User: The target here is holo-[acyl-carrier-protein] synthase, a bacterial enzyme that attaches the phosphopantetheine arm to acyl carrier protein. The binder is a nanobody. Residues are numbered sequentially along each chain as shown.
Target sequence: MKVGTDIIQIDRIEKLIDRYGDTFKQRYLSKEEIAAAKKVETLAGYWAAKEAIAKAFGCGIGAQLAFHDIMIAKDSRGAPYFTLSDEALKTYTIHSASISISHDGGFAIAVAAIDFEAA
Starting nanobody: QVQLVESGGGLVQAGGSLRLSCAASGRTFIIQIMGWFRQAPGKEREFVAAIRWSSGSTYYADSVKGRFTISRDNAKNTVYLQMNSLKPEDTAVYYCAASSFFSSTNVIEPYAYWGQGTQVTVSS

Modelled complex:
Amino acid sequence: MKVGTDIIQIDRIEKLIDRYGDTFKQRYLSKEEIAAAKKVETLAGYWAAKEAIAKAFGCGIGAQLAFHDIMIAKDSRGAPYFTLSDEALKTYTIHSASISISHDGGFAIAVAAIDFEAA
Amino acid sequence: QVQLVESGGGLVQAGGSLRLSCAASGRTFIIQIMGWFRQAPGKEREFVAAIRWSSGSTYYADSVKGRFTISRDNAKNTVYLQMNSLKPEDTAVYYCAASSFFSSTNVIEPYAYWGQGTQVTVSS
């Protein structure tokens, strides 16, 4: 079991969106994610989630696992889930995974727990 | 682009058994969960069973627990549904489905790939 976490100030994301608009969103989100993320809290949560997932992989966001290698979605109850790009799915074998996203007090936090081994 | 092909449907008497198969082809490396759904005429499609590809963990609708068993053959990229003690209310088109998403709690919603379905008819 590997765990990754990230915390981010929502104001930081908001200021970047105010300055750069969709150009900033496109740096780390797919078209589908942009269409689904209506609030700045959700936008910050998606950033924290992708950072948390990459930390659980042990590499952080970078050449091995980029922001666009990770796609976040929510079920009808608002629970987040994710998939990876084709290249990442070919590279990594994941036994199980869970993510959680929360925001309060001007912060968004995400936790990712990933099991790479069969039980 | 994952293709799913169901087989094994047919007519069977109540109390009988049937085994469905679903073979996956194409980009099968993306599959994280496979499942079975069914739809009777005039009803909504409903969840039957699911299996996580890597762990083999299984999930069942309450209406089929103890009667149906989902299993997998990773070498053949195939999932099976063994249906025992069949009832007339099990009559439906059975669909195989697959998902590329990682979800710890929801095995019902994230399916993007669907087979064409196979008819199961249970006569009284």
How does this starting design sit on the target?

Reply: Everything here about binding, structures and outcomes alike, is inferred by computation, not observed in an experiment. In the model, CDR3 does most of the work. The binder's Phe101 lies against the target's Met71, Ala73, Tyr81, Phe82 and Thr83. Phe102 pairs backbone to backbone with Phe82 and reaches a greasy area formed by Leu84, Leu89, Ile94 and Ala97. Ser100 uses its backbone to hydrogen-bond Thr83. Further along the loop, Ser103 and Pro110 touch Tyr81, Ser104 bonds to Ser98, Asn106 bonds to Asp75, and Glu109 bonds to Ser76 despite having the like-charged Asp75 nearby.

CDR1 covers the helix side: Arg27 forms a salt bridge with Asp86, Phe29 rests on Asp86 and Lys90, and Ile30 meets Leu89. From CDR2, Ser54 bonds to the backbone of Ile94, and both Ser54 and Ser55 touch His95. This design is the first incumbent. Each mutant is compared with the incumbent of the moment and replaces it only if predicted to be better.

User: Any binding benefit from Ser55→Val in CDR2 together with Phe102→Tyr in CDR3?

Reply: None. The pair is a predicted liability, so the incumbent stays. Ser55 touches His95, while Phe102 fills the greasy area around Leu84, Leu89, Ile94 and Ala97. The mutant has no reliably modelled placement, so its new contacts are unknown. Tyrosine's added hydroxyl may be unwelcome among those nonpolar side chains, but the two replacements came together and the blame can't be divided.

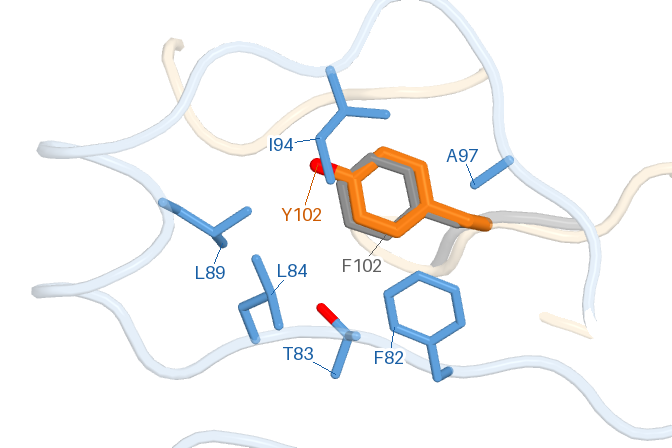
Phe102→Tyr near the target's Phe82, Thr83, Leu84, Leu89, Ile94 and Ala97, with the old side chain in gray, the new one in orange and the target's residues in blue. Only one of the repeated predictions is pictured each time, with dashes for its possible hydrogen bonds; only those that persist from model to model count as bonds in the text.

User: Does the Phe29→Val mutant, changed in CDR1, enhance binding of the binder to the target?

Reply: No, it is predicted to reduce binding, and by a wide margin. The incumbent is unchanged. Phe29 lays a broad aromatic ring over the target's Asp86 and Lys90. Valine is much smaller and has no ring, so it probably covers too little of that surface. The model doesn't settle on a dependable pose for this mutant, which leaves the reason an inference.

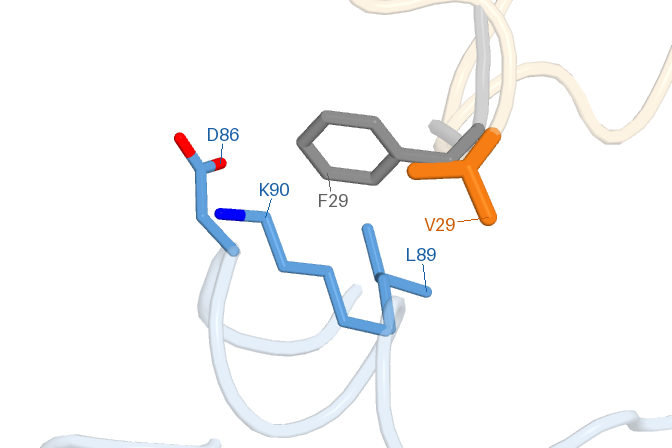
Phe29→Val, laid onto the earlier design's pose, near the target's Asp86, Leu89 and Lys90.

User: Up, down, or flat: how does Phe101→Met in CDR3 affect binding?

Reply: Down, in the prediction, so the incumbent holds its place. Phe101 spreads across Met71, Ala73, Tyr81, Phe82 and Thr83, a mostly nonpolar stretch of the target. Methionine is also nonpolar, so greasiness alone doesn't seem to be enough; the loss of the flat aromatic ring is a likely reason. No trustworthy pose shows what methionine would touch instead.

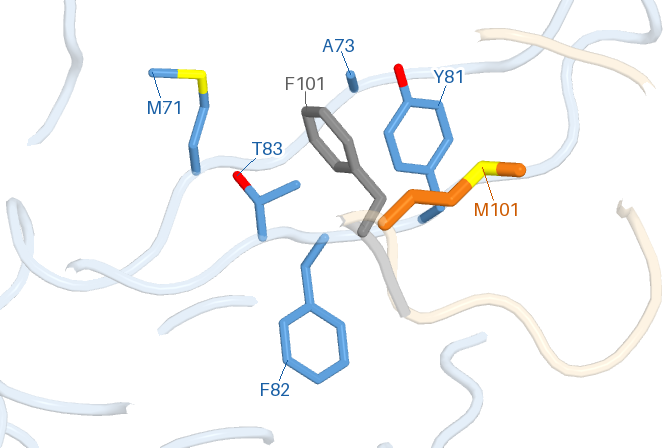
Phe101→Met near the target's Met71, Ala73, Tyr81, Phe82 and Thr83.

User: If Ile30→Trp were made in CDR1, would binding to the target suffer?

Reply: Yes, it would suffer badly, according to the prediction, and the incumbent remains. Ile30 makes a compact, nonpolar contact with the target's Leu89. Tryptophan is nonpolar too but far bulkier, and there may not be room for it here. The mutant's position is too uncertain to show where the larger side chain would go.

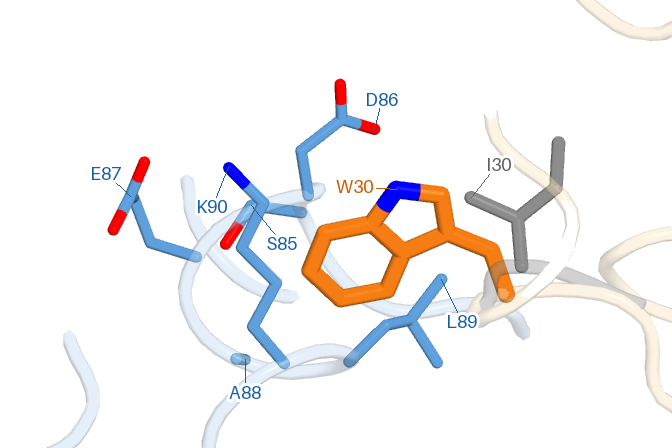
Ile30→Trp, laid onto the earlier design's pose, near the target's Ser85, Asp86, Glu87, Ala88, Leu89 and Lys90.

User: Were the binder to carry Gln32→Glu, also in CDR1, how would it fare against the incumbent?

Reply: Likely worse, by prediction, so nothing is carried forward. Gln32 is at the edge of the interface, with only slight contact with the target's Leu89 and Ile94. The replacement keeps nearly the same size but adds a negative charge. Placing that charge beside two nonpolar residues is a plausible cost, though no firm pose is available to confirm it.

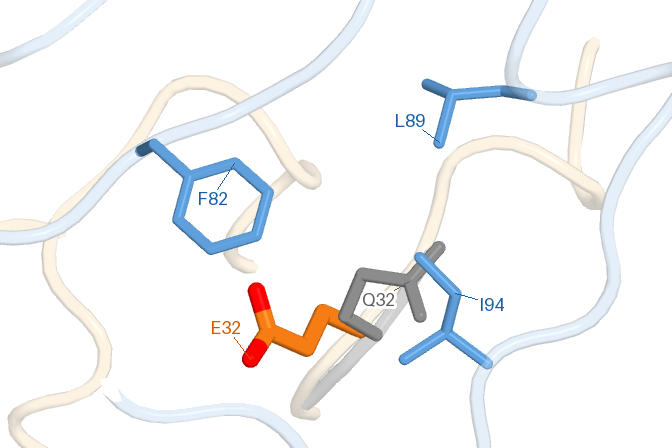
Gln32→Glu, laid onto the earlier design's pose, near the target's Phe82, Leu89 and Ile94.

User: Pick the right word for the binding of the Ala112→Asn mutant, changed in CDR3: stronger or weaker?

Reply: Stronger, by prediction, and this mutant becomes the incumbent. The contacts don't explain why. Neither alanine nor asparagine at 112 holds a lasting contact with the target. Elsewhere, Ser54 gains a hydrogen bond to the backbone of His95, while Phe102 loses its contact with Thr83. These are small shifts in opposite directions, and they can't be firmly tied to the new side chain.

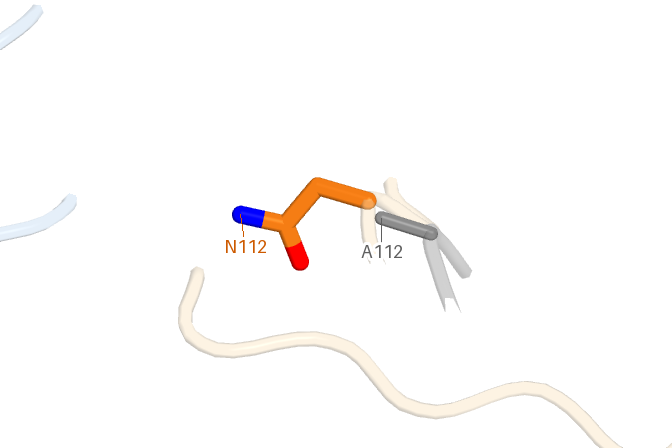
Ala112→Asn, with no target residue close enough to be drawn.

User: Any binding benefit from Ser100→Leu with Phe101→Tyr, neighbors in CDR3?

Reply: None. Together they are a severe predicted liability, and the Asn112 design stays the incumbent. Ser100 hydrogen-bonds to Thr83 through both its backbone and its side chain, and Phe101 covers the stretch from Met71 to Thr83. Leucine can't make a side-chain hydrogen bond, which may be part of the loss. Tyrosine keeps an aromatic ring but adds a polar group. With both changed at once and no reliable pose, neither can be singled out.

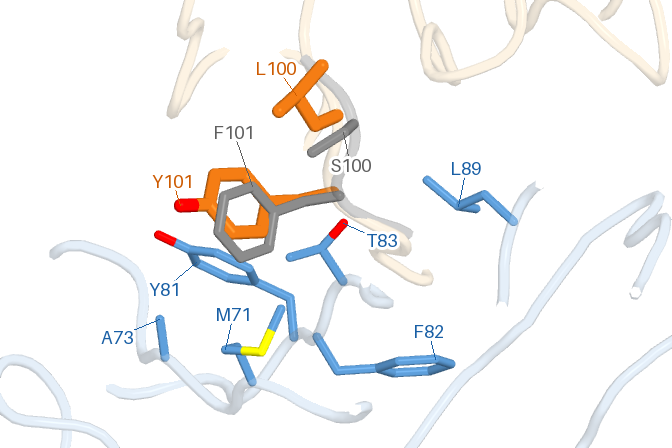
Ser100→Leu and Phe101→Tyr near the target's Met71, Ala73, Tyr81, Phe82, Thr83 and Leu89.

User: Does the Arg52→Pro mutant, changed in CDR2, enhance binding of the binder to the target?

Reply: Yes, it is predicted to enhance binding, and it becomes the new incumbent, with Asn112 kept. Again the contacts offer no explanation. Position 52 has no lasting contact with the target before or after. The model even loses a few contacts elsewhere: Phe29 with Leu89, Phe101 with Ala73, and the hydrogen bond from Ser104 to Ser98. The gain is best recorded as unexplained.

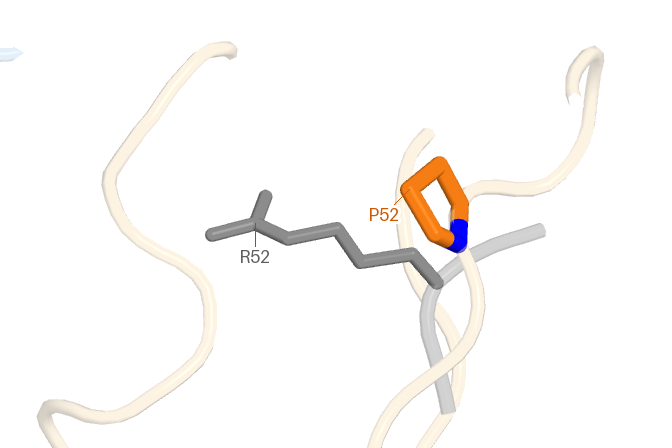
Arg52→Pro, with no target residue close enough to be drawn.

User: Up, down, or flat: how does Phe29→Leu affect binding?

Reply: Down, and steeply, in the prediction. The incumbent stays. Phe29 still rests on Asp86 and Lys90, whereas Leu29 keeps no lasting contact with the target. Leucine is larger than the valine tried earlier, yet it fares badly too. Both lack an aromatic ring, so the ring itself may be what matters over this pair of charged residues.

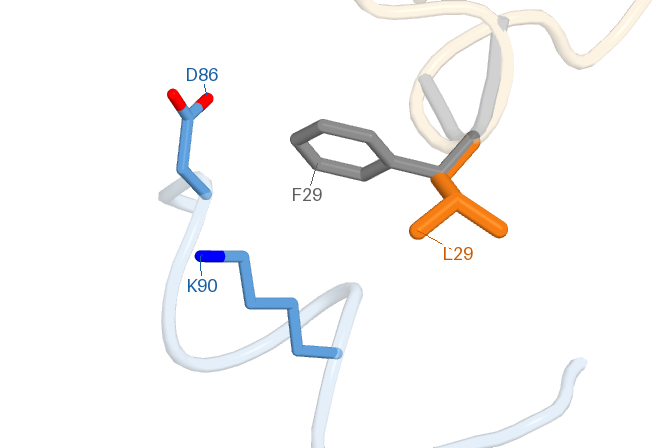
Phe29→Leu near the target's Asp86 and Lys90.

User: If Ser100→Arg and Asn106→Asp were made together in CDR3, would binding to the target suffer?

Reply: No, binding is predicted to improve, and this mutant becomes the incumbent. Ser100 had only its backbone hydrogen bond to Thr83. Arg100 keeps that and adds side-chain hydrogen bonds to Thr83 and to the backbone of Leu84, contact with Thr83, and a salt bridge with Asp86. A long, positive side chain suits this polar, negatively charged corner. By this stage residue 106 has no lasting contact, either as asparagine or as aspartate. The new contacts therefore point to Arg100, but the two replacements were never separated.

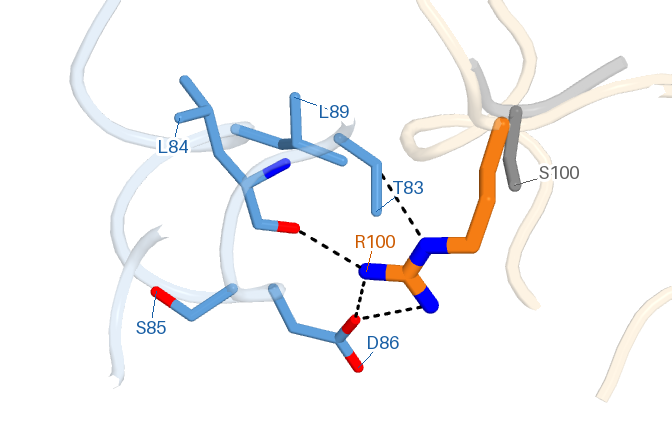
Ser100→Arg near the target's Thr83, Leu84, Ser85, Asp86 and Leu89.

User: Were the binder to carry Arg27→Lys in CDR1, how would it fare against the incumbent?

Reply: Likely on par, by prediction, so the incumbent keeps Arg27. Arginine forms a salt bridge with the target's Asp86, and lysine forms one as well. Both are long and positively charged, which is probably why the exchange changes so little.

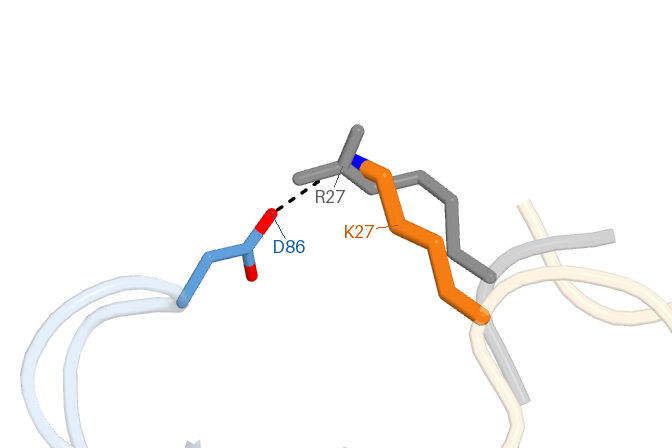
Arg27→Lys near the target's Asp86.

User: Pick the right word for the binding of the Phe101→Ile mutant: stronger or weaker?

Reply: Weaker, by a large predicted margin, and the incumbent is kept. In this design Phe101 lies against Tyr81, Phe82 and Thr83. Isoleucine is nonpolar but has no ring and less reach, so it is probably a poor substitute. Methionine failed here as well, which fits a need for more than greasiness. The pose of Ile101 is not dependable.

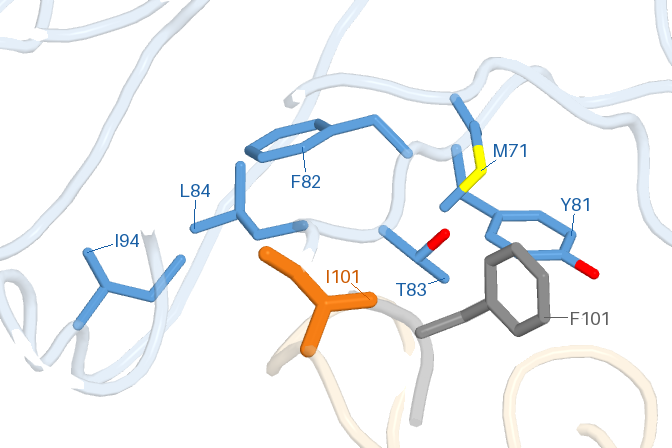
Phe101→Ile near the target's Met71, Tyr81, Phe82, Thr83, Leu84 and Ile94.

User: Any binding benefit from Ser54→Thr in CDR2?

Reply: No predicted benefit, and no harm, so Ser54 stays in the incumbent. Serine hydrogen-bonds to the backbone of Ile94. Threonine does the same and also reaches the backbone of His95. Both carry a hydroxyl, which likely explains why threonine is tolerated, but the extra bond brings no predicted gain.

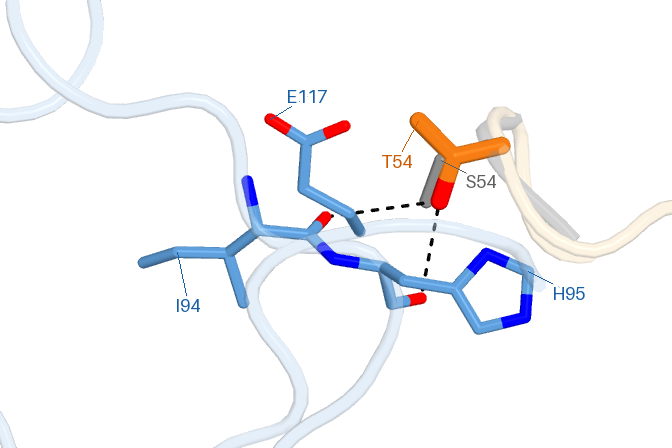
Ser54→Thr near the target's Ile94, His95 and Glu117.

User: Does the Ile30→Val mutant enhance binding of the binder to the target?

Reply: No, binding is predicted to be unaltered, and the incumbent keeps Ile30. Isoleucine and valine both make the nonpolar contact with Leu89. Valine is only slightly smaller, so little seems to be lost. Set beside the poor showing of tryptophan, this suggests that a compact aliphatic side chain fits here.

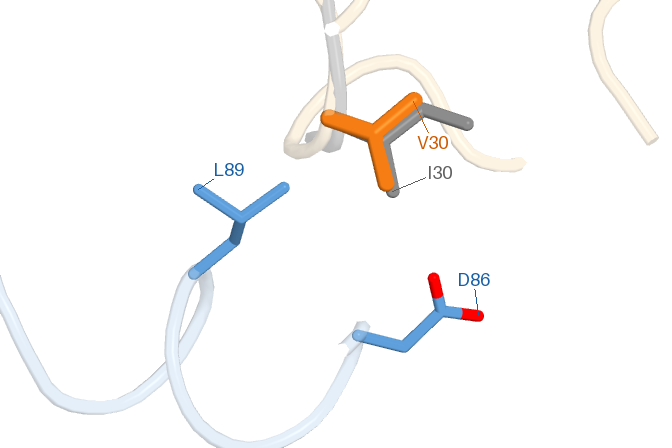
Ile30→Val near the target's Asp86 and Leu89.

User: Up, down, or flat: how does Phe29→Trp affect binding?

Reply: Flat, in the prediction, so Phe29 stays. Trp29 keeps the contact with Lys90 and exchanges its contact with Asp86 for a hydrogen bond to that residue's backbone, while nearby Ile30 comes to touch Asp86. Tryptophan is aromatic, unlike valine and leucine, which probably explains why it alone holds up among the replacements tried at 29.

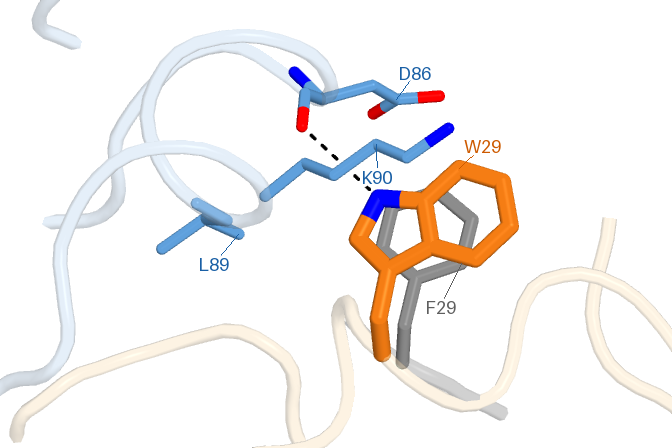
Phe29→Trp near the target's Asp86, Leu89 and Lys90.

User: Which design stands best overall, and what does this target want from a binder?

Reply: The best is the incumbent carrying Pro52, Arg100, Asp106 and Asn112, predicted to bind far better than the starting design.
Best design: QVQLVESGGGLVQAGGSLRLSCAASGRTFIIQIMGWFRQAPGKEREFVAAIPWSSGSTYYADSVKGRFTISRDNAKNTVYLQMNSLKPEDTAVYYCAASRFFSSTDVIEPYNYWGQGTQVTVSS

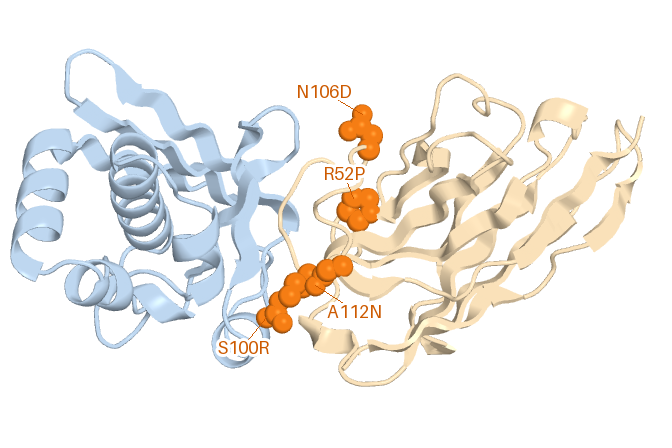
The whole final complex, with the target in pale blue, the binder in pale orange and the side chains that differ from the start as orange spheres.

The predictions favor an aromatic anchor at 101 against Tyr81, Phe82 and Thr83; methionine and isoleucine both fall short, and tyrosine was tried only alongside another change. Phe102, in its greasy area, is best left alone, though its tyrosine version was also tested only in a pair. Over Asp86 and Lys90, position 29 wants a ring, either phenylalanine or tryptophan. Position 30 wants a compact aliphatic side chain against Leu89, not a bulky one.

Asp86 favors positive charge: arginine or lysine at 27, and probably arginine at 100, where Thr83 and Leu84 offer further hydrogen bonds. Position 54 wants a small hydroxyl side chain, serine or threonine, near Ile94 and His95. A negative charge at 32, beside Leu89 and Ile94, is best avoided. Pro52 and Asn112 are also favored, but the contacts don't show why, so they are weaker guides for other designs.